User: The target is a DUF1840 domain-containing protein from Vibrio: MLVKFSCKSYSNIIMFHDIASHMLKMMGQSTNIPGVIEAEDVPSALEHLQQSLKHESDLPEIESFEDDEDVMGNAVSLKNRALPLIELLSAASRDKCDVMWDKE

The starting binder is a nanobody, numbered sequentially: QVQLQESGGGLVQAGGSLRLSCTASGRISSDLLMGWFRQAPGKDREFVAAILWRGGEADNAGSVKGRFTISRDNAKNTVYLQMNSLKPEDTAVYYCAAVDNGFAISEARIDYWGQGTQVTVSS

Predicted complex (target, then binder):
């Protein structure tokens, strides 16, 4: 299932449901779909996401079955892969617009 | 570093089927996210489908659900869009797109675009 994040001031962002749910948790939001962050709460959601990403980058290596590179690569990739969502939230925060998500 | 080449477009009657292909060449990472967009004359480009290169998780836009299916053949570095039950409103140029090291598709941040292939659905 694909989830679409949107606001008036940025291009839509489409991601698979498992990743979208993870991002919503890191933003301090409900993982219910659809959902909304009202404009007044967008700066807090952005800050929460950025702090959550920083915290996950600092976590110790997680034990894996056979392949440690996935854990290390995943931590770095997650921060870089979240950049479009950070940009959307930043634009919405600056322009004071709601952020919404729904099934694509 | 990645080049995308679409093929399989053409003229087809309403109710018919067509399969588009997008072959990737160059350095392909396991974190590539691929998809299809389309643009009808005079309209904005719109999202159609996406697939993760690793694991093969795939899904479509709601407007084409039940009719279009995206799939991959990693041995051939190729992504397919199977289009069934075609309608005149599906007439568009279809573009293959890819994002390197991403899990999200945003038209503002597509890393690689194909040249596009025309699909024309006659009534």
């Amino acid at each position: 299932m694909l989830v679409k994040f949107s606001c008036k001031s940025y291009s839509n962002i489409i991601m698979f449901h498992d990743i979208a749910s993870h991002m919503l948790k890191m933003m301090g939001q409900s993982t219910n779909i659809p959902g909304v962050i009202e404009a007044e709460d967008v700066p807090s959601a952005l800050e929460h996401l950025q702090q959550s990403l920083k915290h996950e980058s600092d976590l110790p290596e997680i034990e894996s079955f056979e392949d440690d590179e996935d854990v290390m690569g995943n931590a770095v990739s997650l921060k870089n892969r979240a950049l479009p969502l950070i940009e959307l939230l930043s634009a919405a925060s600056r322009d004071k617009c709601d952020v919404m998500w729904d099934k694509e | 570093q990645v080049q995308l080449q679409e093929s399989g477009g053409g003229l087809v009657q309403a109710g018919g089927s067509l399969r588009l292909s997008c072959t990737a060449s160059g350095r392909i990472s396991s974190d590539l996210l691929m998809g299809w967009f389309r643009q009808a004359p005079g309209k904005d480009r719109e999202f159609v489908a996406a697939i993760l290169w690793r694991g093969g998780e795939a899904d479509n836009a709601g407007s084409v659900k039940g009719r279009f299916t995206i799939s991959r053949d990693n041995a051939k570095n190729t992504v397919y869009l199977q289009m069934n039950s075609l309608k005149p409103e599906d007439t568009a140029v279809y573009y293959c797109a890819a994002v390197d090291n991403g899990f999200a598709i945003s038209e503002a941040r597509i890393d690689y675009w194909g040249q596009g292939t025309q699909v024309t659905v006659s009534s």

Where does it sit?

Model: It covers the target's strand residues L2 and I13 to F16, helical residues including I19, M23, R81 and P84, and nearby loops. CDR3, CDR2 and the framework all contribute. Every structure and binding effect here is computed, and none is measured.

User: What about E57D with R109Q? Binder E57 lies against target F16, while R109 touches target P84 and forms a salt bridge with E87.

Model: The predicted effect is negative. D57 still meets F16, Q109 hydrogen-bonds to target Y10 and E87, and binder D31 pairs with target R81. Either the shorter acid or the lost E87 salt bridge could be responsible.

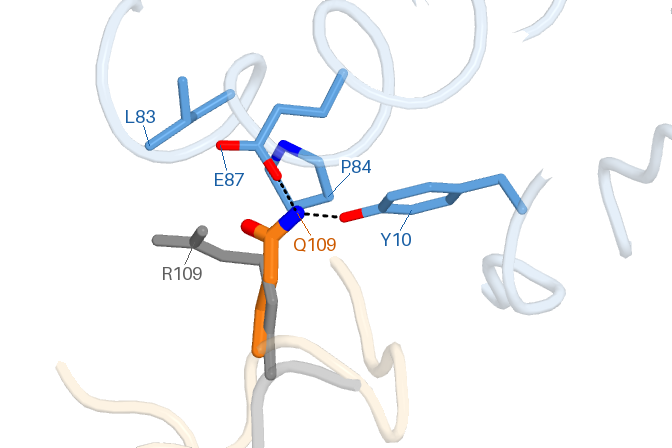
R109Q beside target Y10, P84 and E87, with the old side chain gray, the new one orange and target residues blue. In every panel, a dashed line is a polar contact in that particular model; a bond that most other predictions lack is treated as absent in the text.

User: And E57N with F103L? Besides E57's contact with target F16, CDR3's F103 rests on target I19, M23, L78, R81 and A82.

Model: This mutant is predicted to be beneficial and becomes the current lead. N57 hydrogen-bonds to target D18, which an acid might repel. L103 touches target I19, L59 and R81 and makes a backbone hydrogen bond with R81, perhaps because leucine lets the loop settle closer. Neither mutation is isolated.

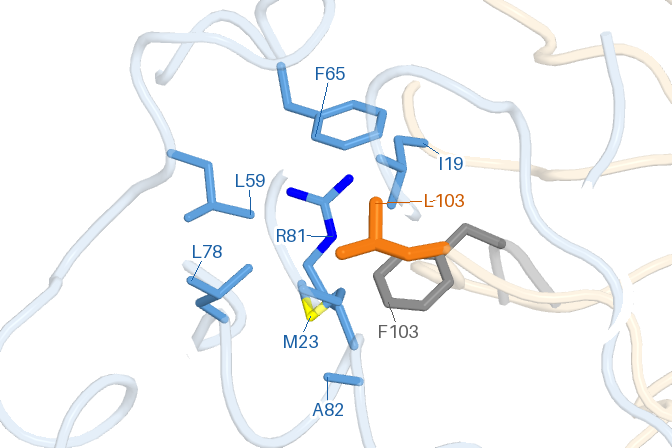
F103L among target I19, M23, L59 and R81.

User: What of D31S in CDR1 and G102S in CDR3? Both old residues only graze target R81.

Model: The predicted effect is positive, and both join the current lead. S31 makes a backbone hydrogen bond to target D68, while S102 remains peripheral. Removing an acid near D68 may help, though the credit belongs to the pair.

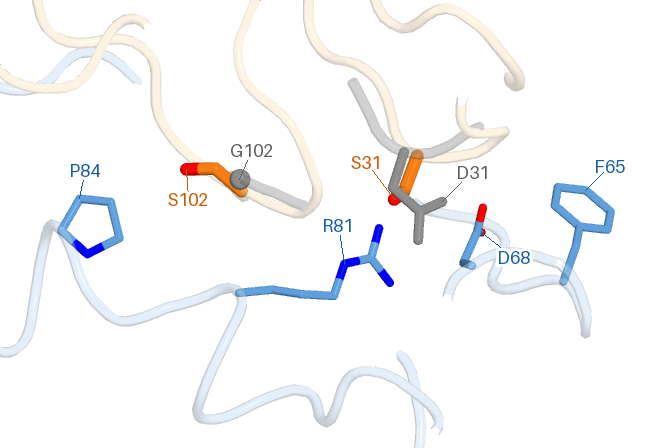
D31S and G102S near target D68, R81 and P84.

User: How do N57S and S106N fare? N57 touches target F16; S106 touches target I13 and hydrogen-bonds to N12's backbone.

Model: They are predicted to be deleterious. S57 keeps F16, but N106 bonds to target Y10 instead of N12, and binder I105 and R109 lose packing. The larger residue may displace CDR3.

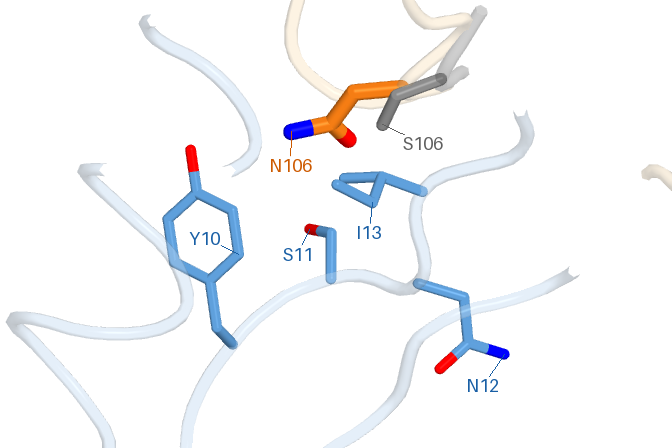
S106N beside target Y10, N12 and I13.

User: And S31K with A104V? S31 has its backbone bond to target D68, and A104 sits against target I13, M15 and P84.

Model: The prediction is neutral, so neither is kept. V104 retains the same neighbors. K31 forms a salt bridge with target E63 but approaches the like-charged R81, and binder S106 loses its contacts, so gains and losses may cancel.

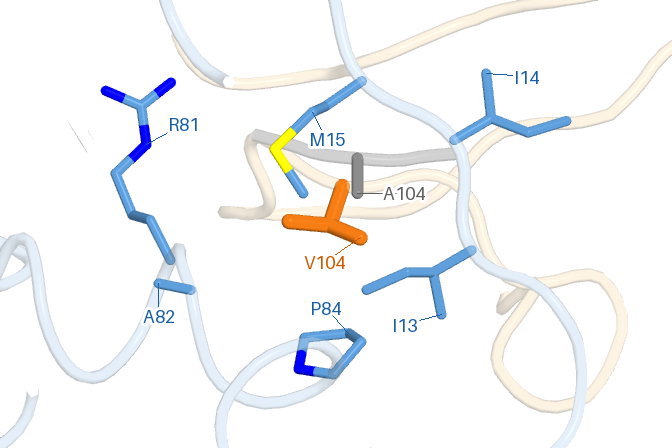
A104V among target I13, M15 and P84.

User: What about S30N with R109Q? CDR1's S30 makes a backbone hydrogen bond to target D68, and R109 meets target P84 and E87.

Model: No real change is predicted. N30 reaches target F65 and D67, and Q109 bonds to target Y10. The E87 salt bridge looks dispensable here, which casts some suspicion on E57D in the earlier pair.

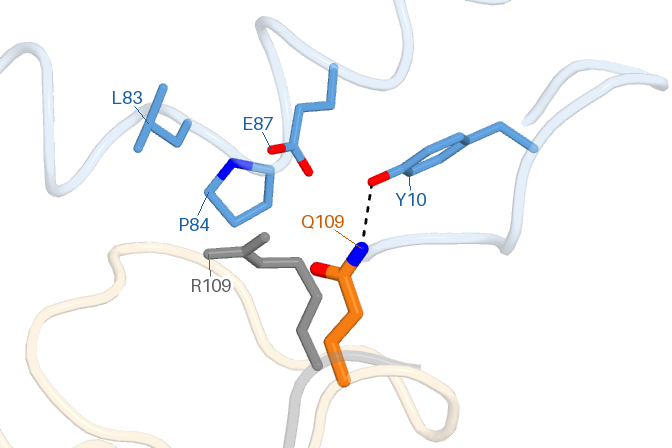
R109Q near target Y10, P84 and E87.

User: And S31V with A58V? S31 bonds to target D68, while CDR2's A58 just brushes target F16.

Model: The predicted effect is strongly negative. Neither valine holds a stable contact, binder G62 loses its backbone bond to target E104, and binder I105 stops packing against target I14. The branched side chains may reshape the loops and shift the binder.

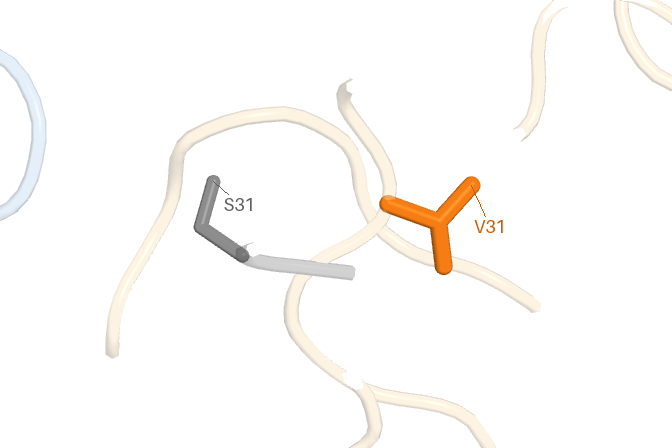
S31V, with the old binder laid onto the new pose and no target residue close enough to draw.

User: What do I28L, L33M and L52F do? CDR1's I28 has no lasting contact, while L33 and CDR2's L52 touch target F16.

Model: Together they are predicted to be beneficial, giving a new current lead. F52 spans target F16, I19 and I62, whereas L28 stays clear and M33 only skims F16. Wider hydrophobic coverage by the ring is the likeliest explanation, though not isolated.

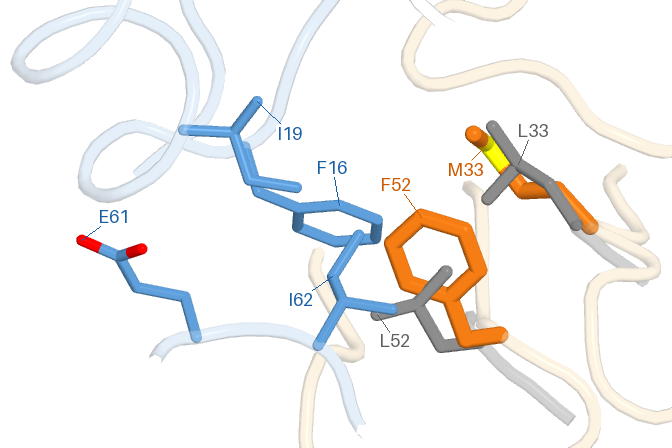
L52F and L33M near target F16, I19 and I62.

User: What about L28Q with L103Y? L28 has no regular partner; L103 now nestles among target I19, M23, L59, R81 and A82.

Model: The predicted effect is negative. Q28 stays unengaged. Y103 keeps the backbone bond to R81 and reaches target L78, but loses M23, L59 and A82, suggesting that a bulky, polar-tipped ring fits less well.

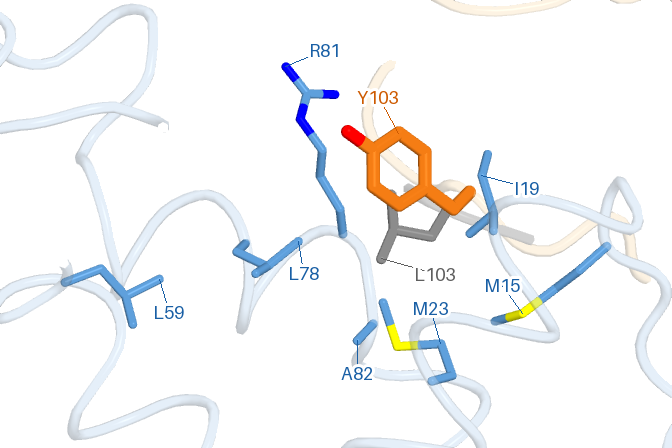
L103Y among target I19, M23, L78 and R81.

User: And F52L with S102A? F52 covers target F16, I19 and I62, and S102 lightly touches target R81 and P84.

Model: This pair is predicted to be deleterious. A102 packs against P84, but L52 reaches only F16. That supports the value of the ring, although S102A may contribute.

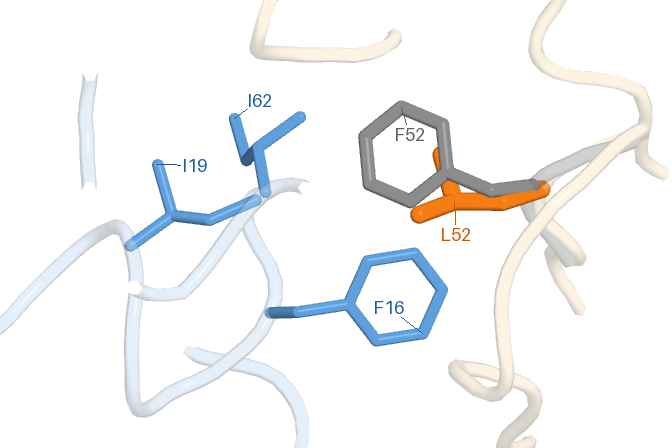
F52L beside target F16, I19 and I62.

User: How about L28N, D59V and A108Y? L28 lacks a steady partner, CDR3's A108 grazes target S11, and CDR2's D59 hydrogen-bonds to target M1's backbone while touching M1, L2 and F16.

Model: A large negative effect is predicted, with no reliable pose from which to read contacts. Valine's side chain cannot make D59's hydrogen bond, and tyrosine might crowd S11, but the cause is unresolved.

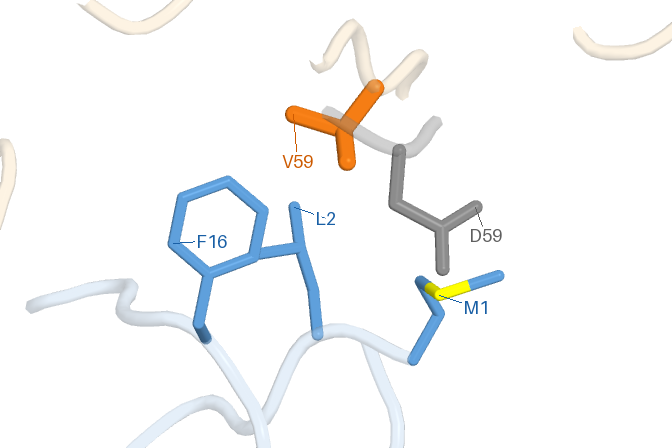
D59V beside target M1, L2 and F16.

User: And S30N with L103Q? S30 now touches target F65 and hydrogen-bonds to D68, while L103 fills the hollow around target I19 and M23.

Model: They are predicted to be strongly deleterious. N30 loses steady contact, and Q103 keeps only I19 and R81, without the backbone bond. Since S30N was tolerated in another pair, a polar amide in this hydrophobic hollow is the likelier cause.

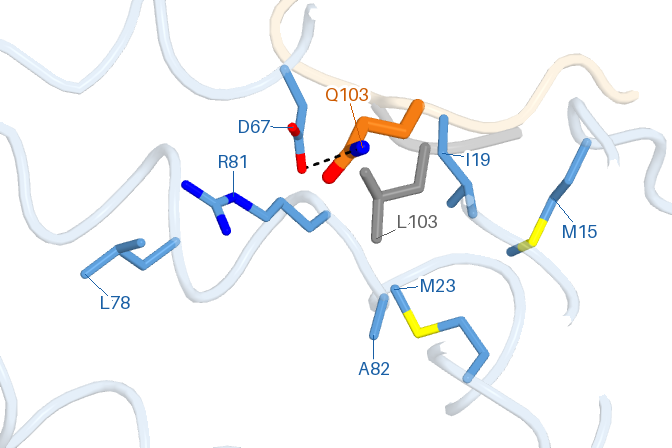
L103Q among target I19, M23 and R81.

User: What about S30M with R109I? S30 engages target F65 and D68, and R109 engages target P84 and E87.

Model: The predicted effect is neutral. M30 merely brushes target D67, and I109 keeps P84 alone. These polar contacts may be exposed enough for water to replace them cheaply.

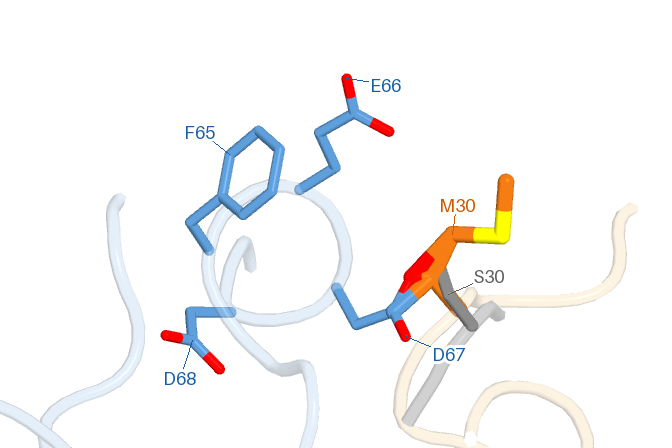
S30M near target F65, D67 and D68.

User: And S31T with R109N? S31 bonds to target D68, and R109 lies on target P84, paired with E87.

Model: Predicted binding is essentially unchanged. T31 grazes target R81, N109 grazes P84, and binder S106 loses its bond to target N12. These hydrogen bonds and the salt bridge seem to add little.

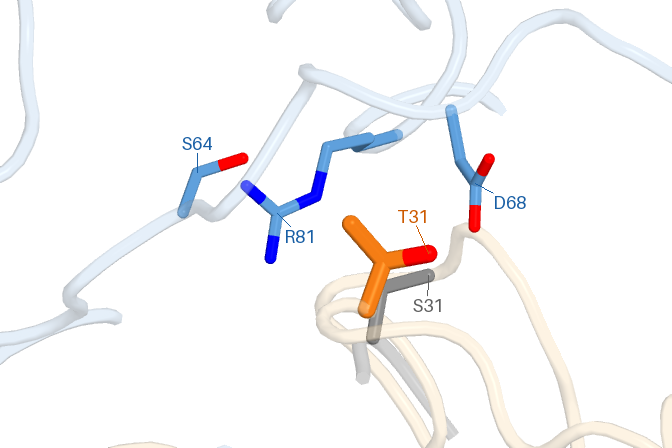
S31T near target S64, D68 and R81.

User: What of R27K, N101E and L103K? CDR1's R27 has no stable contact, CDR3's N101 touches target V76, and L103 sits between target I19, M23 and R81.

Model: The predicted effect is severely negative, and no dependable pose emerges. Burying a lysine among hydrophobic residues beside R81 would plausibly be costly, though the other mutations may share the blame.

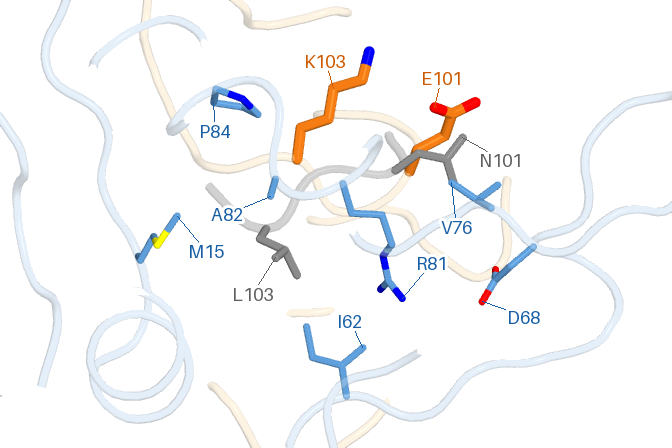
L103K and N101E near target M15, V76 and R81, with the mutant laid onto the earlier design's pose.

User: And S30H with S106R? S30 meets target F65 and D68, while S106 meets target N12 and I13.

Model: This mutant is predicted to be deleterious. H30 keeps only F65. R106 gains hydrogen bonds to target Y10 and S11 and a salt bridge with E87, yet the N12 bond goes. As with N106, binder I105 and R109 lose packing, suggesting that bulk here unsettles CDR3.

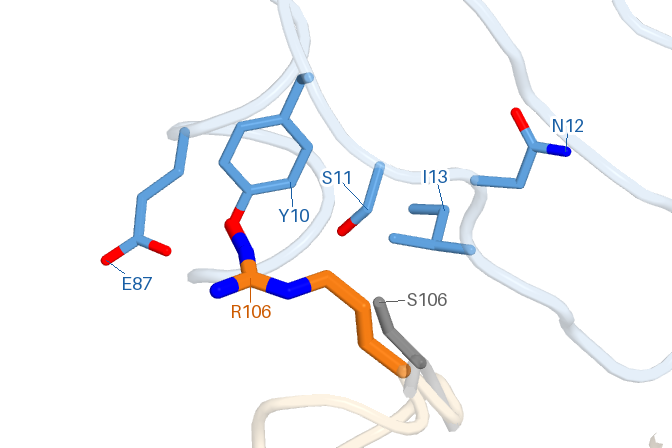
S106R beside target Y10, S11, N12 and E87.

User: Which design is best overall?

Model: The current lead, carrying I28L, D31S, L33M, L52F, E57N, G102S and F103L, has a confidently modelled interface and is predicted to bind far better than the start: QVQLQESGGGLVQAGGSLRLSCTASGRLSSSLMMGWFRQAPGKDREFVAAIFWRGGNADNAGSVKGRFTISRDNAKNTVYLQMNSLKPEDTAVYYCAAVDNSLAISEARIDYWGQGTQVTVSS

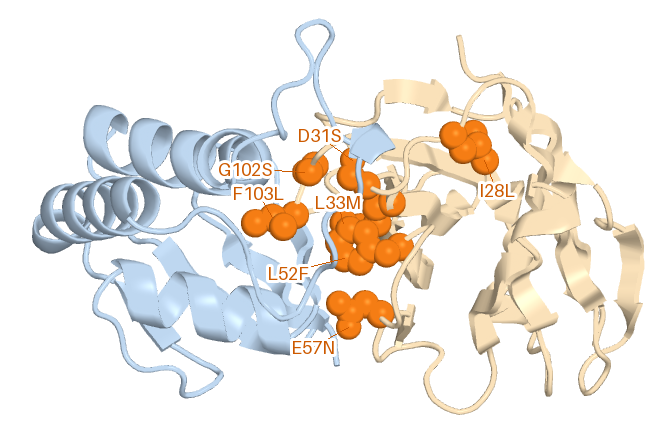
The final complex, with the target pale blue, the binder pale orange and side chains that differ from the start as orange spheres.

User: What does this target want from a binder?

Model: The predictions favor hydrophobic fit: leucine at binder 103 against target I19, M23 and A82, and phenylalanine at 52 across target F16, I19 and I62. They also favor asparagine at 57 and a small serine at 106, though all these preferences come from combined mutations.

The best model retains binder F47 against target L2 and I14, D59 bonded to target M1, and backbone bonds from binder G62, L103 and I105 to target E104, R81 and I14 respectively. Binder positions 30 and 109 look tolerant, and 31 accepts serine, threonine or lysine.

The predictions disfavor polar or charged residues at 103, larger ones at 106, and the valine pair at 31 and 58. An extra salt bridge seems a poor exchange for close packing.